# Replacements in a minibinder against a putative bacterial nitroreductase

The target was a bacterial putative nitroreductase TM1586 domain-containing protein, or possibly one domain of it.

Target sequence: MFRFVAASDKRKPWHELFYLNDIDTFLNKENSGSFDTPLECVRIAPSASNKQPWRIIKDKDQNAFHFYLKRTPGYENIVKDIKLQNVDIGIAMCHFELMARELGLKGDWNVNDPHIKSGGMEYIVSWT

Starting minibinder sequence: MKVENLYAMVSAFEGVDNPKIKEILKKMRKIAERAEKNGSFSEKDKKELLELLQQFAKEVKDDPELDMKFYYYLAELLQ

Predicted structure:
Amino acid sequence: MFRFVAASDKRKPWHELFYLNDIDTFLNKENSGSFDTPLECVRIAPSASNKQPWRIIKDKDQNAFHFYLKRTPGYENIVKDIKLQNVDIGIAMCHFELMARELGLKGDWNVNDPHIKSGGMEYIVSWT
Amino acid sequence: MKVENLYAMVSAFEGVDNPKIKEILKKMRKIAERAEKNGSFSEKDKKELLELLQQFAKEVKDDPELDMKFYYYLAELLQ
């Protein structure tokens, strides 16, 4: 028997959102280290039309998280110069940071594109 | 929309050497001051703030660090 899942509970699975080192390898909770909860907070965060356009690559060698925007094709994303899916990335950053700080995890935001295989997604920012 | 988040956004960009951004921040600060004094944002101030945010978005769009920073604080302001 299938039950309907409330819209607020229907989110993309971890393997669609989170990756290890590049887009060819998905990240699971067992391999996220102490950041599993901050990543889960991003996964369940609200987004415009529930598009969840954030993608995060954990860079094991740099101990970093690289945030990317996967634009939704055909979706009107810009309203009067404000890019709505970029607001969604800001929401993801706020949720990740809030939980990381609550847990005492170290790091901060910096824009330093790692130039790794990302499938053409837009690089936004890194947590290092 | 909280007054403290608008002040935080203004403070975050105070060091940016761009005359158009400086003028936008000055107007945003005045809106925050009015809202703080009045206990809420008026509808006129919300409309003015939206127009300022649209101008701000246009000014930062070609600078990746400022663009990212703008959307971070905008997300916080709109939540």

The site comprised a target loop containing Lys80, Asp81, Ile82 and Lys83, the helical stretch from Asn86 to Glu97, and a nonpolar patch formed by Val111, Ile124 and Val125. The binder's third helix lay against the loop, while its fourth ran from the patch along the target helix.

All structures and changes in binding described here were computed, and none was checked by experiment. Each round made one replacement in the incumbent, the best design up to that point.

## Round 1: leucine 53 to arginine

The leucine 53 to arginine mutant showed greatly diminished predicted binding. Leu53, in the binder's third helix, had only grazed the target's Ile82, and the variant could not be placed on the target with confidence. So faint a contact explained little, although a long, charged side chain may have disturbed the binder's own packing. The starting design remained the incumbent.

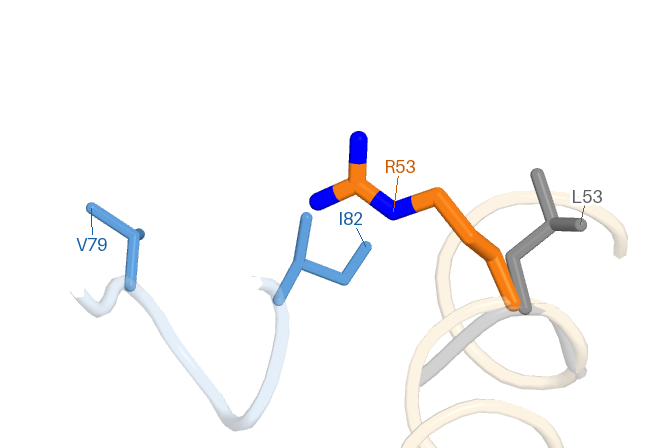
Leucine 53 to arginine, overlaid on the earlier pose near Val79 and Ile82, with the old side chain gray, the new one orange and target residues blue. The close-ups each come from a single predicted structure, whose polar contacts are dashed; a bond that most other predictions lack is treated as absent in the text.

## Round 2: lysine 58 to arginine

With lysine 58 changed to arginine, predicted binding improved. Lys58, also in the third helix, had rested against the target's Asp81. Arginine kept that contact and added a salt bridge, probably because its broad guanidinium group reached the carboxylate more readily. Nearby, the binder's Gln54 exchanged packing against the target's Lys80 for a hydrogen bond to its backbone, while the binder's Asp67 lost a salt bridge to the target's Lys83. The variant became the incumbent, and Arg58 was carried forward.

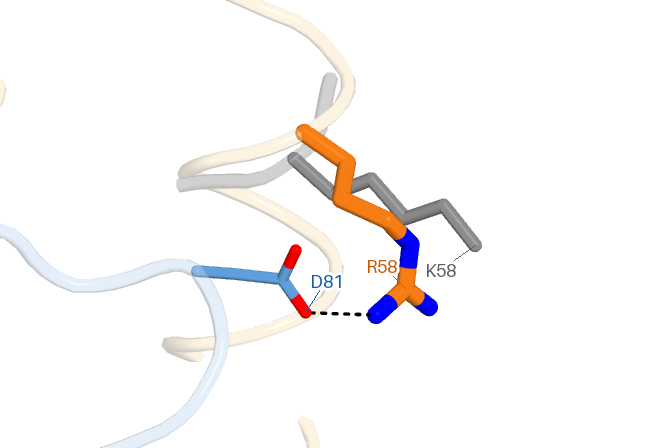
Lysine 58 to arginine, beside the target's Asp81.

## Round 3: glutamate 65 to proline

Replacing glutamate 65 with proline made predicted binding deteriorate sharply relative to the incumbent. Glu65, early in the binder's fourth helix, had lain against the target's Val111, and the variant yielded no reliable complex. Proline has less reach and restricts the backbone, so it may have lost that contact or altered the start of the helix. Glutamate was kept.

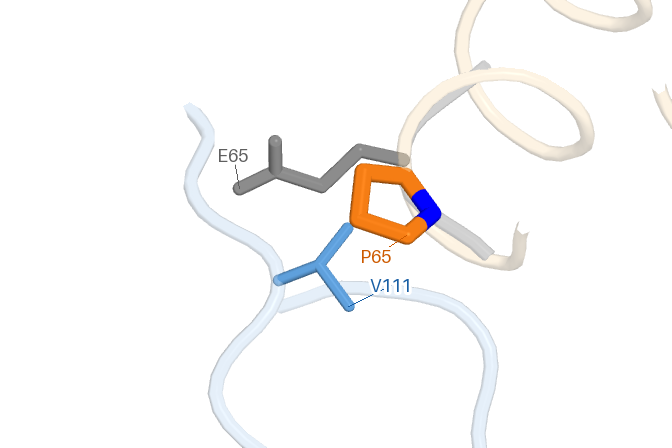
Glutamate 65 to proline, overlaid on the earlier pose beside the target's Val111.

## Round 4: tyrosine 72 to tryptophan

The tyrosine 72 to tryptophan mutant was predicted to bind far more weakly. From the fourth helix, Tyr72 had covered the target's Met93 and Cys94 and formed a hydrogen bond with Glu97. Tryptophan gave no dependable binding arrangement. Although still aromatic, it is wider and lacks the terminal hydroxyl, so it probably could not reproduce both the fit and the bond. Tyrosine stayed.

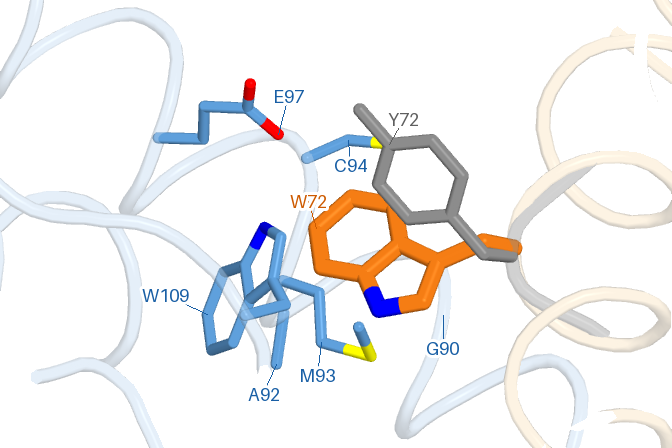
Tyrosine 72 to tryptophan, overlaid on the earlier pose near the target's Met93, Cys94, Glu97 and Trp109.

## Round 5: tyrosine 71 to phenylalanine

With tyrosine 71 changed to phenylalanine, computed binding weakened greatly. The binder's Tyr71 had nestled against the target's Lys83, Asn86 and Val87, where the loop met the helix, and had made a hydrogen bond to the Lys83 backbone. The variant's position on the target was uncertain. Because phenylalanine differs only in lacking the hydroxyl, the result suggested that this hydrogen bond helped anchor the binder. The incumbent stood.

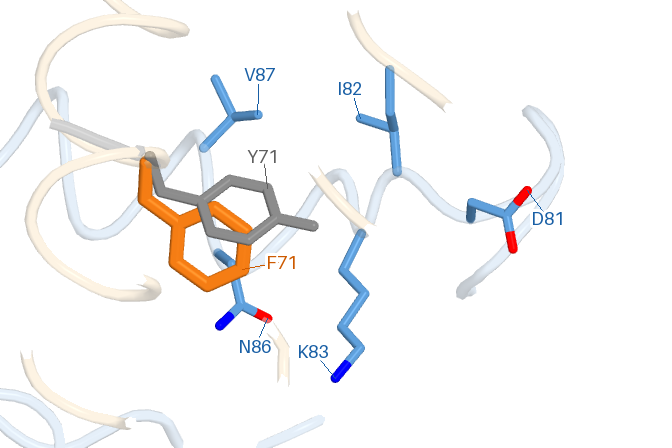
Tyrosine 71 to phenylalanine, overlaid on the earlier pose near the target's Lys83, Asn86 and Val87.

## Round 6: leucine 74 to lysine

Changing leucine 74 to lysine left predicted binding far below that of the incumbent. Leu74, in the fourth helix, had made hydrophobic contact with the target's Ile82 and Val87. No trustworthy complex emerged with lysine, whose charged amino group would presumably have been costly to bury against those nonpolar side chains. Leucine was retained.

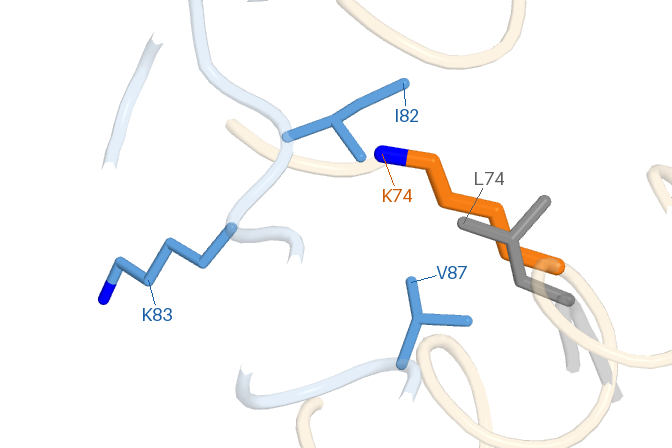
Leucine 74 to lysine, overlaid on the earlier pose near the target's Ile82, Lys83 and Val87.

## Round 7: arginine 58 to aspartate

For the arginine 58 to aspartate mutant, expected binding was much diminished. The binder's Arg58 had paired with the target's Asp81, whereas the variant found no convincing placement. Aspartate could not form that salt bridge and probably brought a repelling negative charge toward Asp81. The replacement was discarded.

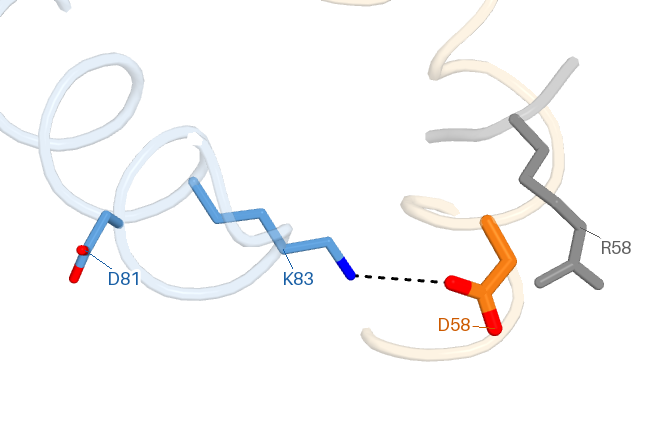
Arginine 58 to aspartate, with the target's Asp81 and Lys83.

## Round 8: arginine 58 to glutamine

With arginine 58 changed to glutamine, predicted binding fell steeply. The complex again became uncertain, with no assured substitute for the salt bridge to the target's Asp81. Glutamine is neutral and can donate hydrogen bonds, so repulsion alone was unlikely to account for the losses at this position. Positive charge, perhaps together with length, appeared to matter. Arginine stayed.

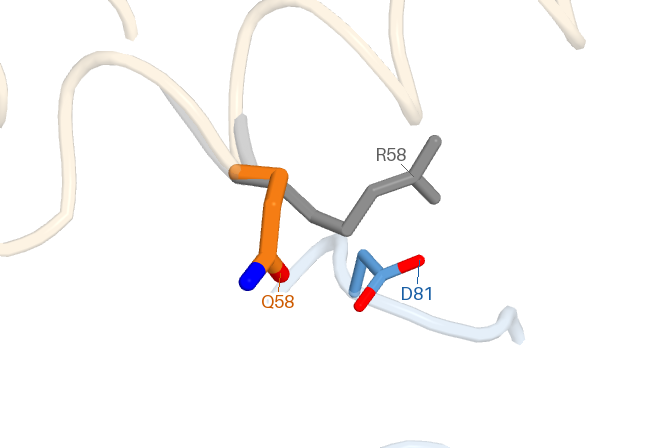
Arginine 58 to glutamine, overlaid on the earlier pose beside the target's Asp81.

## Round 9: tyrosine 72 to glutamate

Replacing tyrosine 72 with glutamate caused a large deterioration in modelled binding against the incumbent. The variant could not be docked with any certainty. It lacked the ring that had covered the target's Met93 and Cys94, and offered a carboxylate where Glu97 had accepted a hydrogen bond. Together with the tryptophan result, this suggested a need for both tyrosine's shape and its hydroxyl. Tyr72 was kept.

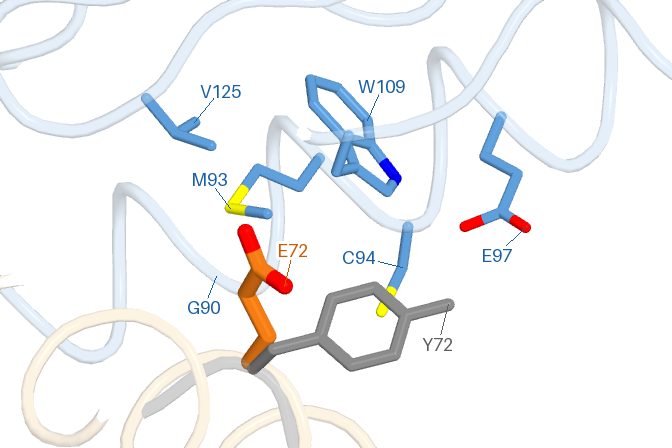
Tyrosine 72 to glutamate, overlaid on the earlier pose near the target's Met93, Cys94 and Glu97.

## Round 10: arginine 58 to isoleucine

The arginine 58 to isoleucine mutant had greatly diminished predicted binding. Isoleucine still touched the target's Asp81, but the salt bridge was gone. The binder's Gln54 also lost its hydrogen bond to the target's Lys80 backbone and its contact with Ile82, and the binder's Ala57 came away from Asp81. The charge pair thus seemed to help hold this part of the third helix against the loop. The incumbent was unchanged.

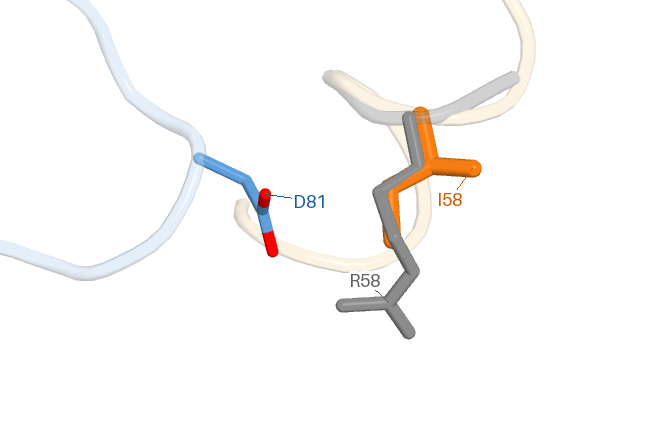
Arginine 58 to isoleucine, beside the target's Asp81.

## Round 11: alanine 57 to asparagine

With alanine 57 changed to asparagine, binding was predicted to weaken severely. The methyl group of the binder's Ala57 had sat against the target's Asp81, and asparagine produced no reliable complex. The larger amide may have crowded the loop, and asparagine is also less favorable in a helix. Alanine was retained.

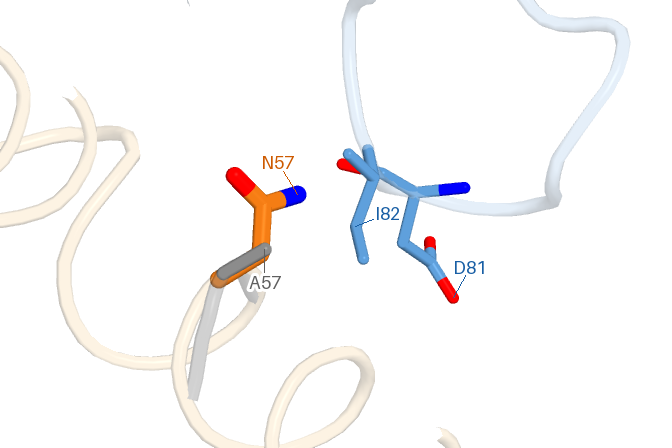
Alanine 57 to asparagine, overlaid on the earlier pose near the target's Asp81 and Ile82.

## Round 12: alanine 75 to leucine

Changing alanine 75 to leucine put computed binding far behind that of the incumbent. Ala75, in the fourth helix, had fitted against the target's Gly90 and Ile91, and the variant had no well-defined place on the target. A glycine lets a neighboring helix approach closely, so there was probably too little room opposite Gly90 for leucine. The replacement was dropped.

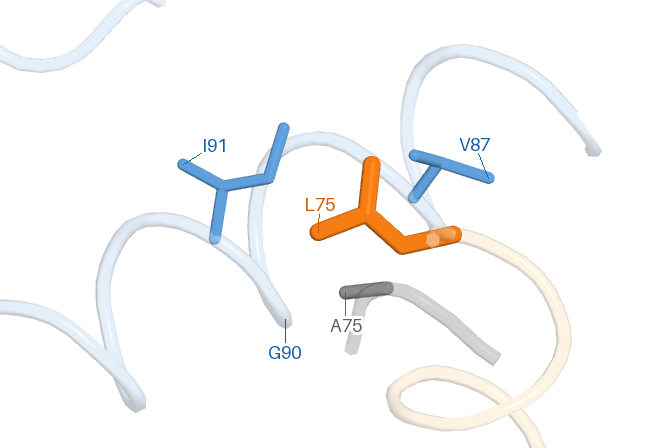
Alanine 75 to leucine, with the target's Val87, Gly90 and Ile91.

## Round 13: arginine 58 to glutamate

The arginine 58 to glutamate mutant showed a large loss of predicted binding. In place of a binder held by a salt bridge to the target's Asp81, the result was an unresolved arrangement. Glutamate reaches farther than aspartate but carries the same charge, which supported the inference that Asp81 called for a positive partner. Arg58 remained.

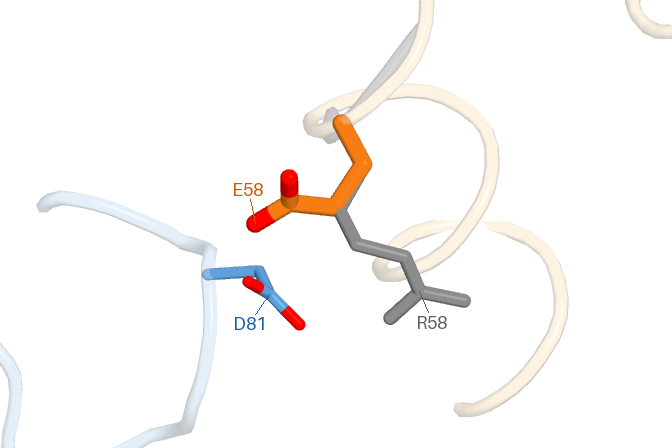
Arginine 58 to glutamate, overlaid on the earlier pose beside the target's Asp81.

## Round 14: glutamate 65 to lysine

With glutamate 65 changed to lysine, modelled binding became much weaker, and no dependable complex was obtained. Lysine has a nonpolar stem that could have met the target's Val111 as the binder's Glu65 had, so that contact did not explain the result. Both lysine and proline removed a negative charge near the start of a helix, where such a charge is often stabilizing, and this may have contributed. Glutamate stayed.

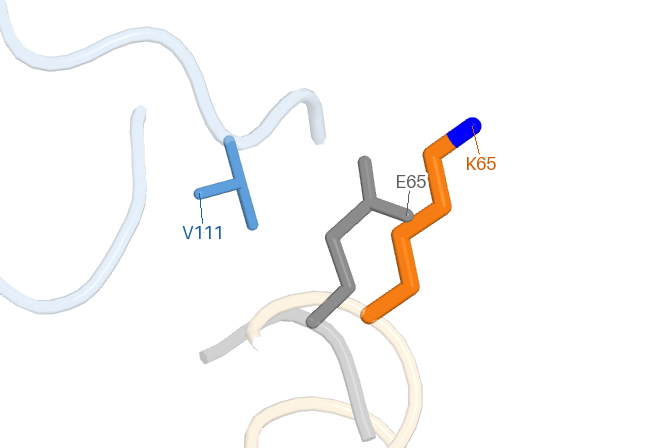
Glutamate 65 to lysine, beside the target's Val111.

## Round 15: alanine 75 to glycine

Replacing alanine 75 with glycine improved predicted binding over the incumbent. Where alanine had pressed against the target's Gly90 and Ile91, glycine only brushed Val87 and Ile91. Elsewhere, the binder's Leu50 gained contact with the target's Phe2, and the binder's Met68 lost contact with Ile124. Glycine usually costs helix stability, but removing the methyl group may have let the helices settle together more comfortably, consistent with the leucine result. This variant, carrying Arg58 and Gly75, became the incumbent.

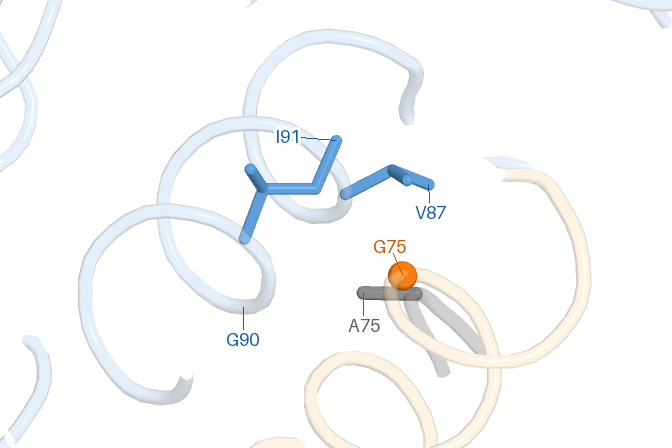
Alanine 75 to glycine, with the target's Val87, Gly90 and Ile91.

## Round 16: proline 64 to valine

The proline 64 to valine mutant was predicted to bind far less well. At the start of the fourth helix, Pro64 had only skimmed the target's Val111. Valine packed against both Val111 and Val125, but the binder shifted. Its Glu65 gained contact with the target's Trp109 while approaching the like-charged Asp108, and its Met68 met Ile89. Meanwhile, the binder's Leu50, Gln54 and Ala57 lost their contacts with the target's Phe2, Ile82 and Asp81, respectively. The repulsion and the loosened third helix apparently outweighed the added packing. Proline was kept.

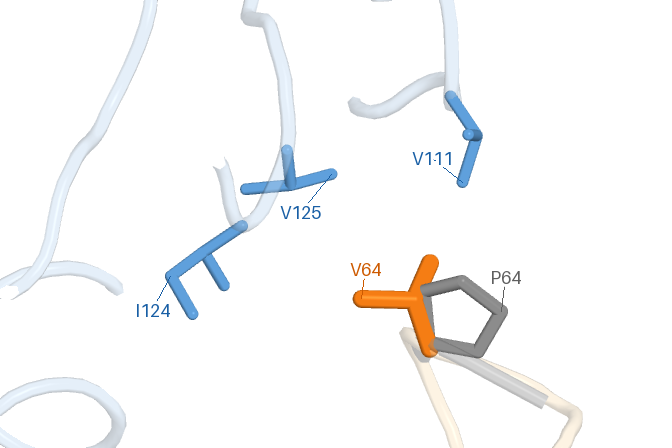
Proline 64 to valine, with the old binder overlaid on the new pose near the target's Val111, Ile124 and Val125.

## The resulting design

The best design combined lysine 58 to arginine with alanine 75 to glycine. It was predicted to bind far better than the starting design, and its interface was modelled with confidence.

Final minibinder sequence: MKVENLYAMVSAFEGVDNPKIKEILKKMRKIAERAEKNGSFSEKDKKELLELLQQFAREVKDDPELDMKFYYYLGELLQ

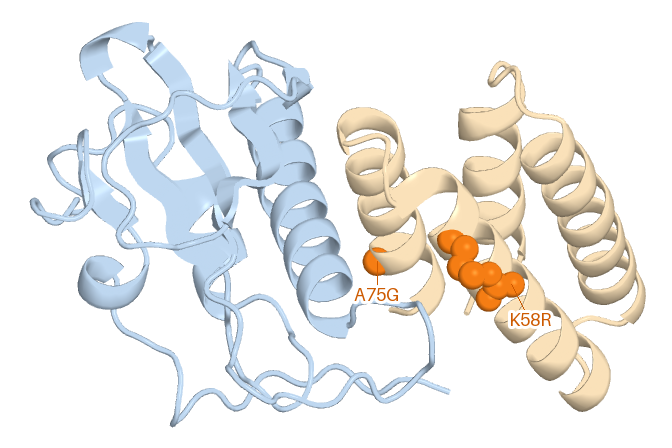
The whole final complex, with the target pale blue, the binder pale orange and the replaced positions 58 and 75 marked by orange spheres.

## What the target wanted from a binder

At the target loop, the predictions favored a long, positive side chain at binder position 58, preferably arginine, to pair with Asp81. Beside it, they favored the small Ala57, while Gln54 bonded to the backbone of the target's Lys80.

Along the target helix, they favored tyrosines at binder positions 71 and 72, combining ring packing with hydrogen bonds to the Lys83 backbone and Glu97. Position 74 suited a nonpolar leucine against the target's Val87, and position 75, opposite Gly90, did best with no side chain. The binder's Leu53, Pro64 and Glu65 were best left alone, despite their modest contacts.

Other contacts in the final model went untested. The binder's Met68 lay against the target's Met93, Val111 and Val125, its Leu50 and Leu78 met Phe2, its Glu76 touched Cys94, and its Gln79 formed a hydrogen bond with His95.

The predictions argued against neutral or acidic residues at binder position 58, added bulk at 57 or 75, positive charge at 53, 65 or 74, and the loss of either tyrosine's hydroxyl. They also disfavored extra local packing that came at the price of shifting the binder away from the target loop.